Recognition of an OmpA-like domain by a helical minibinder

The target was an OmpA-like domain-containing protein from Alphaproteobacteria, of which the sequence used may be a single domain. Its binding site consisted mainly of one face of a helix and a neighbouring strand.

Target sequence: MFFNWDRSDITPEAASVLNNAISAYQNCGNASVMLAGYTDRSGTVQYNLGLAARRNASVRQYMTGRGIPDARISSEAFGEANPRVPTADGVRELQNRRVEITYGPGSGM

Starting minibinder, 75 residues: MTEQDYLKQMARVVSNSNGSTRSLEEAARLGRKALALVPKSEVRARRELRPLIRDFARAFRDNPDYDRIIAEALQ

This is the structural model for those sequences.
């Protein structure tokens, strides 16, 4: 799911993706949920670490507000590491401004 | 422990945050520890680090204790 530049709020497009993910979780039972937060390279490494953490927090709050138990969600912020689309430093890239959602063991997925 | 190690720990607290005052206090404590590792003689580095720590904690801005706890950590 993707974010606007320098933003951590959930967009309507991201909300649609999250609603589908929440429905899939409810069908899979008590799976664990893993959140991996990322940024593009348009800020410093340290700033982007914080932004990725805030993106994870937004997604976590969205999911818990819709019935996913807080205890089932794990999060890690990677900042600008592991870009989906490699870029030069300072370059904005929508595909890198993301939170990746992975279901753990028992999810069937 | 390095300044970066404390910032990574702070990011982990923020990522897993439910917005509680306890989580905010833990994040603030880690931010203060990162700031304490930068020598006072490095005035520019400390001046740049304080707003960075505030940005890390911005997920807690709706917590009623946010302003007090962050201000105390960064003094």
């Amino acid at each position: 799911m993707f974010f606007n530049w320098d933003r951590s709020d959930i967009t309507p497009e991201a909300a649609s993706v999250l609603n589908n993910a929440i429905s899939a979780y409810q069908n899979c039972g008590n799976a664990s949920v893993m959140l991996a937060g990322y940024t593009d390279r348009s800020g410093t490494v340290q700033y982007n670490l914080g932004l990725a953490a805030r993106r994870n927090a937004s997604v976590r709050q969205y999911m818990t507000g819709r019935g996913i138990p807080d205890a089932r969600i794990s999060s890690e912020a990677f900042g600008e590491a592991n870009p989906r689309v490699p870029t030069a430093d300072g370059v904005r890239e929508l595909q890198n401004r993301r939170v990746e959602i992975t279901y753990g063991p028992g999810s069937g997925m | 422990m390095t300044e970066q190690d404390y910032l990574k720990q702070m990011a982990r607290v923020v990522s897993n945050s439910n917005g509680s005052t306890r989580s905010l206090e833990e994040a603030a404590r880690l931010g203060r520890k990162a700031l304490a590792l930068v020598p006072k003689s490095e005035v520019r580095a400390r001046r740049e680090l304080r707003p960075l720590i505030r940005d890390f904690a911005r997920a807690f801005r709706d917590n009623p204790d946010y302003d007090r706890i962050i201000a105390e950590a960064l003094q």

All structures and binding effects described here were computed, and none should be taken as an experimental observation. Target residues are always labelled as such; all others belong to the binder.

At the start, L7, K8, A11 and V14 of the binder's first helix lay along target Q46, L49, A53 and R54, while S15 and N16 formed hydrogen bonds with target N56, R60 and S75. From the third helix, L52 and F56 covered target Q46, Y47, L49 and G50, and D55 and R58 met target R54. Each round introduced three mutations into the incumbent, the best design so far.

Round 1. R12G, N18R and R58Y were evaluated together for their effect on binding, and the prediction was strongly unfavorable. R12 and the loop residue N18 had grazed target E76 and D70, respectively, and R58 had rested against target R54. Tyrosine removed a pairing of like charges, but glycine may have weakened the first helix. No reliable pose emerged, and the starting design remained the incumbent.

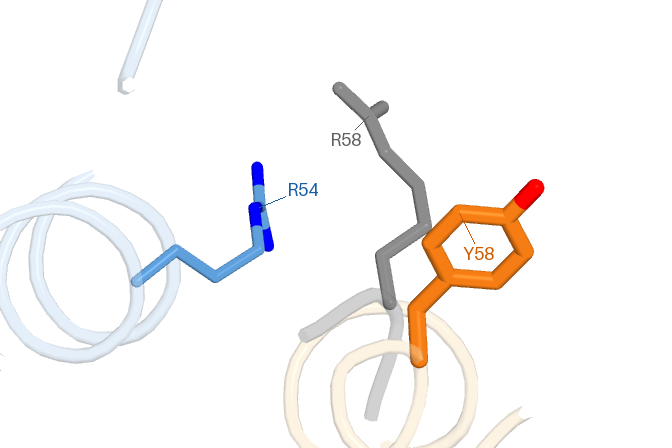
R58Y beside target R54, with the old side chain in gray, the new one in orange and target residues in blue. Dashes in these pictures mark polar contacts in a single prediction; the text counts only contacts that most of the models share.

Round 2. Carrying S15M, N16T and D55W, the binder was predicted to be impaired in binding relative to the incumbent. All three original residues had made hydrogen bonds, between them reaching target R54, N56, R60 and S75. Bulky methionine and tryptophan may have fitted these polar sites poorly, although the variant could not be placed with confidence. It was set aside.

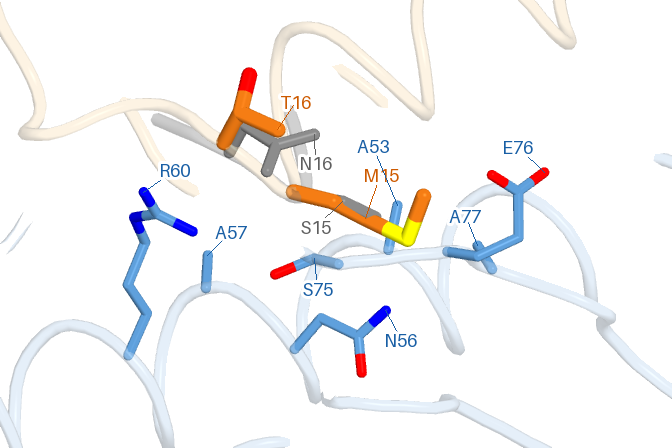
S15M and N16T overlaid on the earlier pose, near target N56, R60 and S75.

Round 3. Judged against the incumbent, the modelled hold of the E3R, R12V and D55S variant was far looser. E3 and R12 had only brushed target Q46 and E76, whereas D55 had shared a backbone hydrogen bond with target R54. Losing an acid near that arginine may have been costly, but the new contacts were unresolved, and the mutations were dropped.

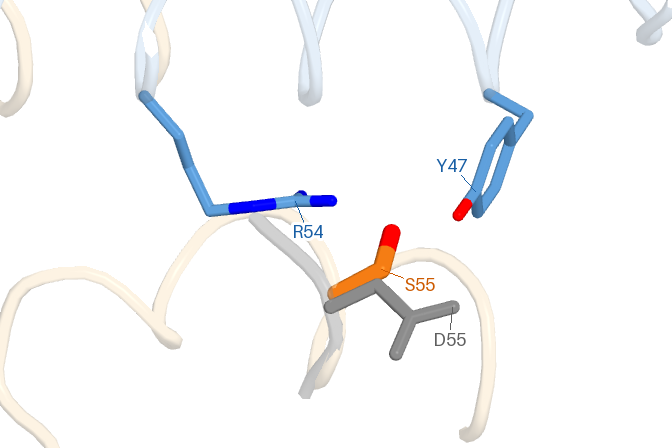
D55S overlaid on the earlier pose, with target Y47 and R54.

Round 4. The predicted effect of A11G, D55E and F56S was to reduce binding greatly. A11 and F56 had both leaned on target L49, with the aromatic ring also covering target Q46 and G50. Glycine and serine probably left too little nonpolar surface there, while glutamate lengthened the acid beside target R54. No dependable pose was found, and the incumbent stood.

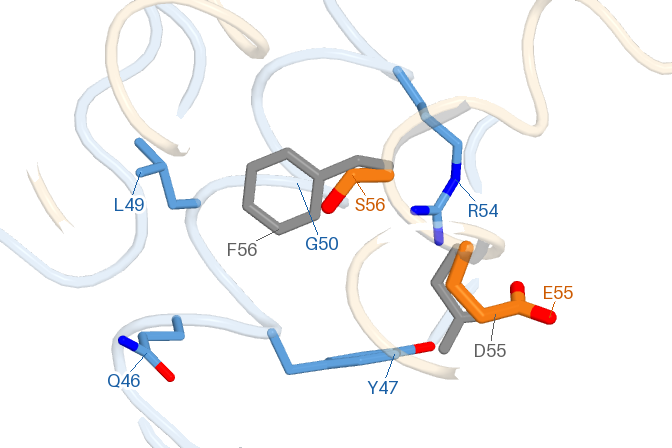
F56S and D55E overlaid on the earlier pose, with target Q46, L49, G50 and R54.

Round 5. With E3K, P51A and A59S in place, the binder outperformed the incumbent in predicted binding and succeeded it. In the loop after the third helix, S59 settled against target R54, which alanine had scarcely reached. K3 and A51 made no lasting contact, and packing was lost between S15 and target S75 and between F56 and target Q46. The serine may have helped, but its contribution was not isolated.

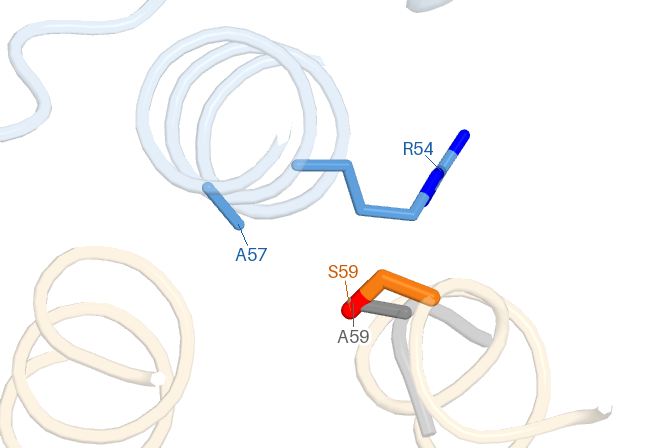
A59S beside target R54 and A57.

Round 6. The S15I, S17Q and R58F variant was expected to associate far less readily than the new incumbent. S15 had nestled against target A53 and N56, hydrogen-bonding to the latter, and branched isoleucine may have crowded that spot. The other mutations altered a light loop contact with target A57 and R60 and the packing against target R54. The variant lacked a credible pose and was discarded.

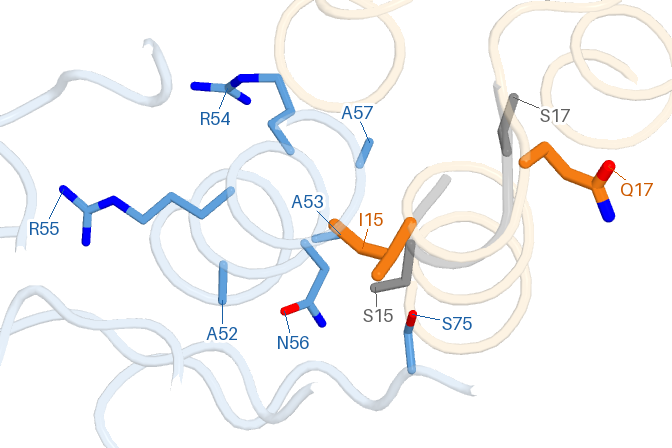
S15I and S17Q overlaid on the earlier pose, near target A53, N56, A57 and S75.

Round 7. N16T, R47P and F56L were assessed for binding, and the computed verdict was strongly unfavorable. N16 had bridged target R60 and the backbone of target S75, a span threonine might not cover, and F56 had lain over target L49 and G50. R47 had no stable contact, but proline could have disturbed the third helix. The binding geometry was uncertain, and nothing was kept.

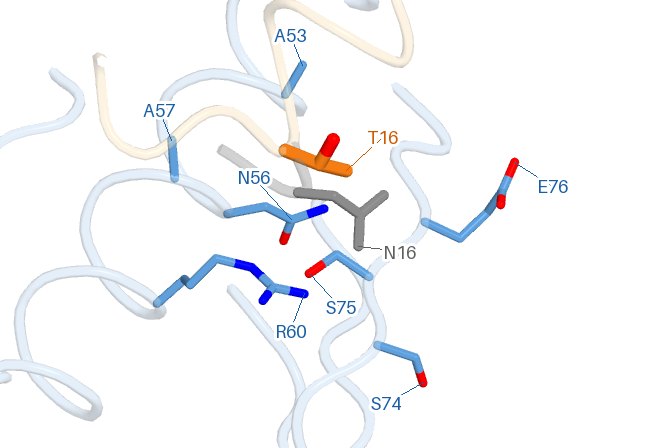
N16T overlaid on the earlier pose, near target N56, R60 and S75.

Round 8. Bearing S15D, D55N and F56L, the binder was severely impaired in predicted binding, and the incumbent remained. Aspartate put a charge where S15 had fitted closely against target A53 and N56. Asparagine neutralized D55, which had touched target Y47 and R54, and leucine replaced the ring over target G50. Without a trustworthy pose, these effects could not be separated.

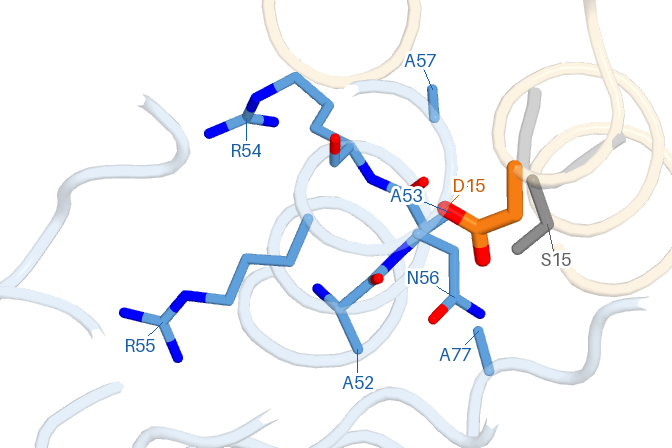
S15D overlaid on the earlier pose, among target A53, N56 and A57.

Round 9. Compared with the incumbent, the K8Y, R12E and F56L variant had a much looser computed hold. R12 had formed a salt bridge with target E76, so reversing its charge probably introduced repulsion. K8 had skimmed target L49, and leucine may have covered target L49 and G50 less well than F56. No convincing complex was obtained, and the variant was dropped.

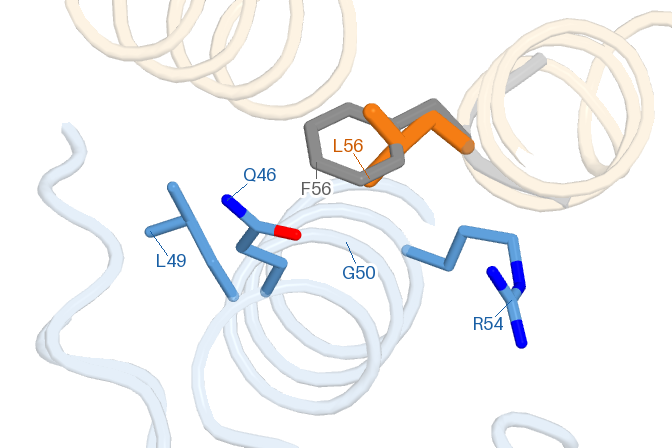
F56L overlaid on the earlier pose, with target Q46, L49 and G50.

Round 10. What K3R, S15T and N16M did to modelled binding was reduce it sharply. K3 had no steady partner, which pointed toward the other two positions. Threonine kept a hydroxyl but added bulk near target N56, and methionine lacked the amide suited to target R60 and S75. The variant's placement was unreliable, and the incumbent was retained.

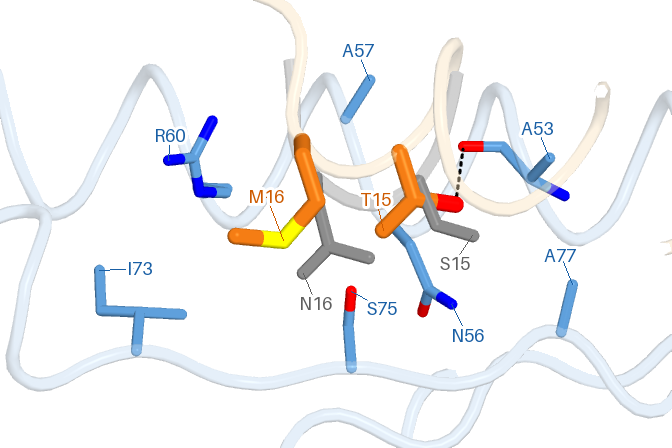
S15T and N16M near target N56, R60, I73 and S75.

Round 11. With A11V, R58Y and S59D, the binder was predicted to underperform the incumbent by a wide margin. A11 had fitted against target L49, where valine may have been too large. R58 and S59 had both flanked target R54, and seemingly better charge complementarity there did not rescue the combination. It gave no secure pose and was not kept.

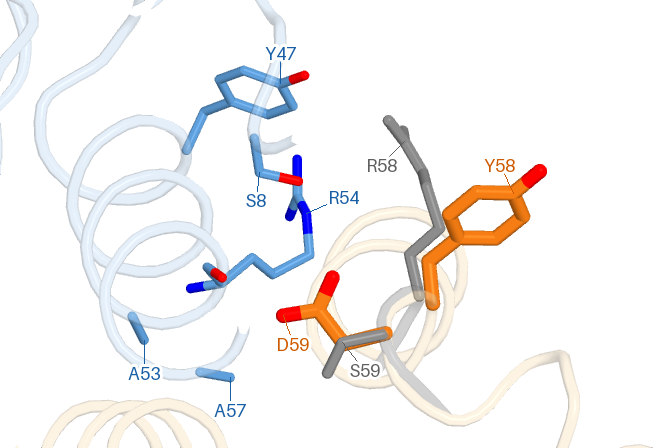
R58Y and S59D overlaid on the earlier pose, near target Y47, R54 and A57.

Round 12. The S15D, E48A and D55N variant was computed to associate much less readily than the incumbent, which stayed. E48 had no persistent target contact. The other mutations recurred from round 8, now without F56L, and again no clear pose resulted. This suggested a penalty for charge beside target N56, for the amide near target Y47 and R54, or for both.

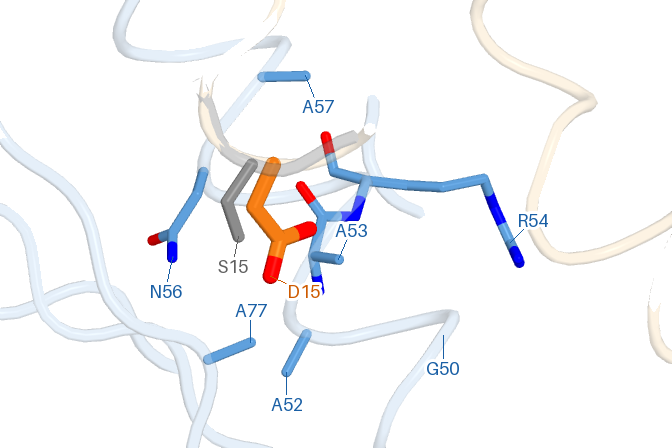
S15D overlaid on the earlier pose, with target A53, N56 and A77.

Round 13. Q4H, D55H and A57G were evaluated for binding, and the prediction was strongly favorable, making this variant the incumbent. D55 had contacted target Y47 and R54. H55 lay against target Y47, G50 and L51 and hydrogen-bonded to target R54 and the backbone of target Y47 and L51. Imidazole offers both a flat face and polar nitrogens, a plausible though unisolated source of the gain. H4, like Q4, only grazed target Q46 and L49, and position 57 still had no steady contact. Elsewhere, L7 packed against target Q46, and R61 approached the like charge of target R54.

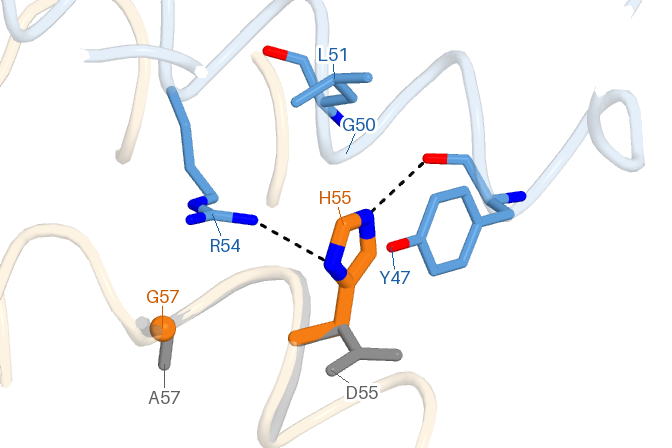
D55H and A57G with target Y47, G50, L51 and R54.

Round 14. Carrying D5E, L37A and A51P, the binder was essentially unchanged in predicted binding. These positions, one in each helix, had no sustained contact with the target before or after mutation. H55 gained packing against target R54 without evident benefit, and the incumbent was kept.

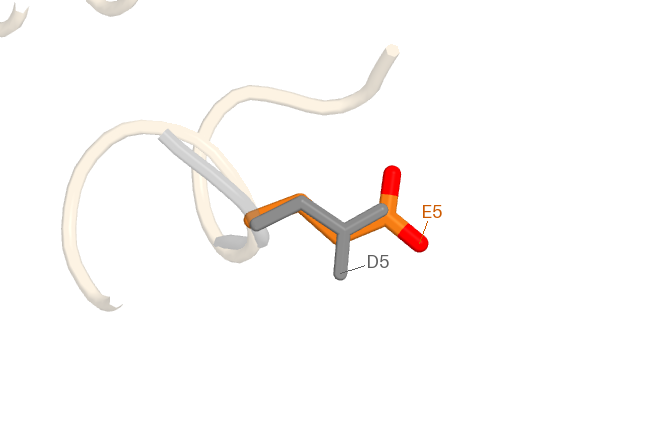
D5E, with no target residue near enough to be drawn.

Round 15. Set against the incumbent, the expected hold of the S15E, N16T and H55N variant was far looser. The first two mutations replaced the partners of target N56, R60 and S75. Asparagine could still form hydrogen bonds, but probably could not reproduce the packing of the H55 ring against target Y47, G50 and L51. No pose was well supported, and the variant was discarded.

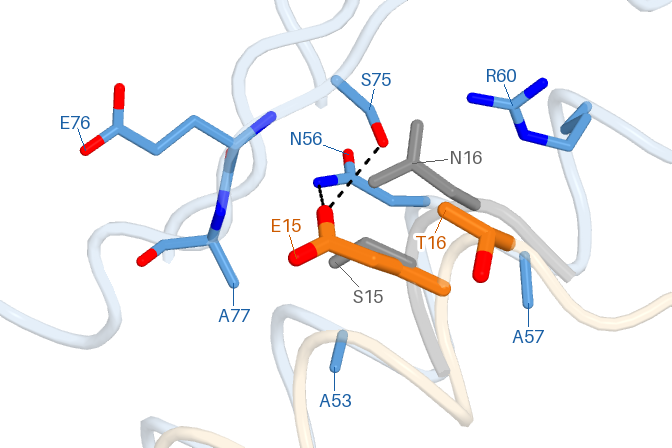
S15E and N16T near target N56, R60 and S75.

Round 16. The modelled effect of S15G, L37A and A51P was to improve binding, and all three passed into the new incumbent. G15 gave up the contacts with target A53 and N56 but kept the backbone hydrogen bond to target S75. N16 gained a further hydrogen bond to that residue, H55 packed against target R54, and L7 eased away from target Q46. A37 and P51 made no steady contact and had appeared with D5E in the neutral round 14, so glycine was the likeliest cause, perhaps by allowing a closer approach to the target strand.

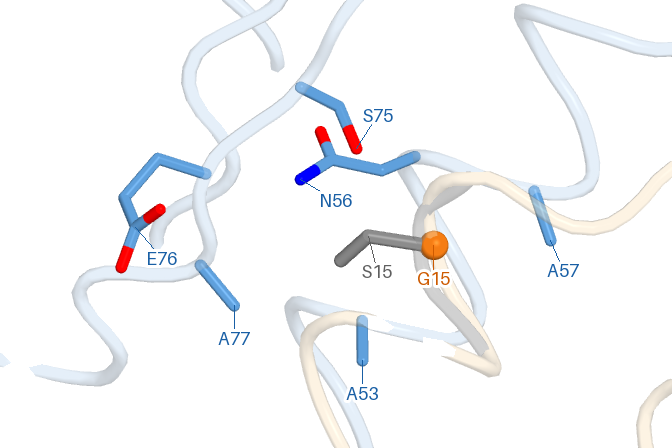
S15G beside target A53, N56 and S75.

Round 17. With L7V, L52P and R58L in place, the binder fell far short of the incumbent in predicted binding. L7 had been marginal, but L52 had packed against target Q46 and Y47, and R58 against target R54. A second proline directly after P51 probably distorted the third helix as well as removing the leucine contact. No firm pose was found, and the incumbent stood.

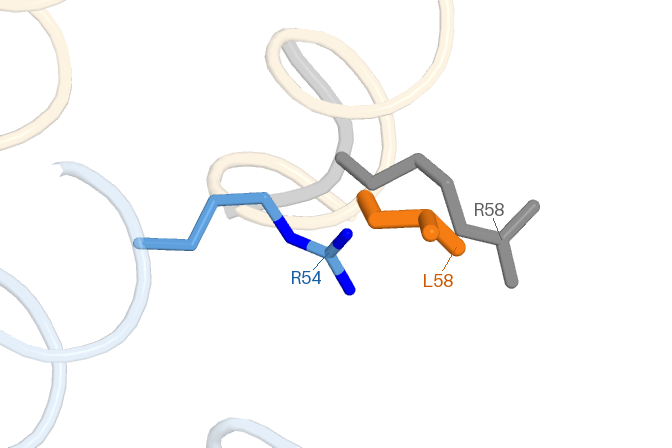
R58L overlaid on the earlier pose, beside target R54.

Round 18. The N16G, N18D and S59T variant was predicted to associate far less readily than the incumbent. Glycine removed the side chain that had packed and hydrogen-bonded at target S75, and D18 may have repelled target D70, which N18 had brushed. S59 by then touched target R54 and A57 only lightly. The new contacts could not be established, and the mutations were dropped.

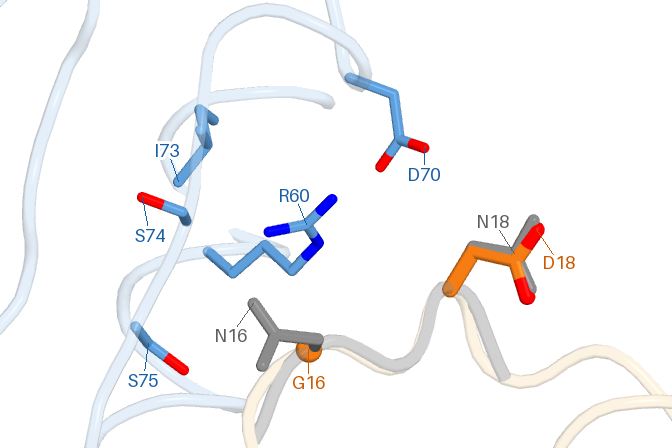
N16G and N18D overlaid on the earlier pose, near target R60, D70 and S75.

Round 19. R12K, V14S and R58E were assessed for binding, and the computed call was strongly unfavorable. Despite keeping the positive charge, K12 lost the salt bridge to target E76. S14 gave up valine's packing against target A53 and R54 and merely grazed target A57. E58 still lay against target R54, but relief of the like-charge pairing apparently did not offset these losses. The incumbent remained.

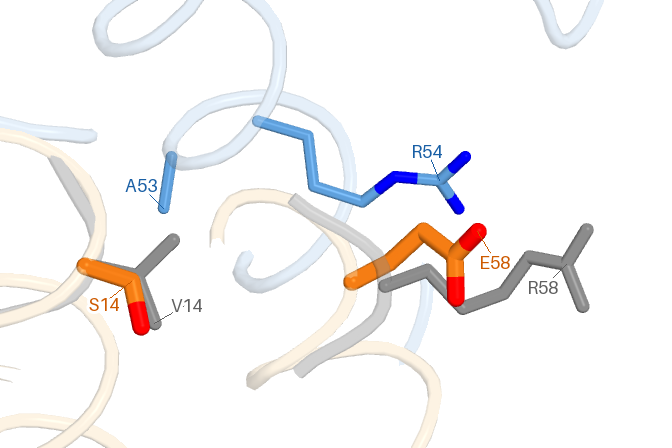
V14S and R58E with target A53 and R54.

The best design overall came from round 16 and was predicted to bind far better than the start. It carried E3K, Q4H, S15G, L37A, D55H, A57G and A59S, position 51 having returned to proline.

Final sequence: MTKHDYLKQMARVVGNSNGSTRSLEEAARLGRKALAAVPKSEVRARRELRPLIRHFGRSFRDNPDYDRIIAEALQ

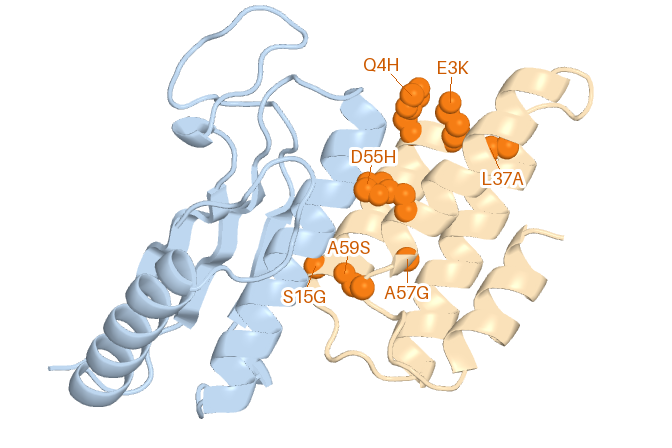
The final complex, with the target in pale blue, the binder in pale orange and side chains that differ from the start as orange spheres.

At the target strand, the predictions favored a very small residue at binder position 15, preferably glycine, with asparagine at 16 to hydrogen-bond to target S75 and R60, and arginine at 12 to reach target E76. Along the target helix, they favored histidine at 55, combining packing with hydrogen bonds among target Y47, G50, L51 and R54. Nonpolar side chains completed the interface: A11 and F56 at target L49, V14 at target A53 and R54, and L52 at target Q46 and Y47.

The predictions disfavored every combination that enlarged residue 15, replaced R12 or N16, or altered those four nonpolar residues, although grouped mutations left the individual costs uncertain. Variants that replaced R58 also fared poorly, so its like-charge pairing with target R54 was not in itself a reason to remove it.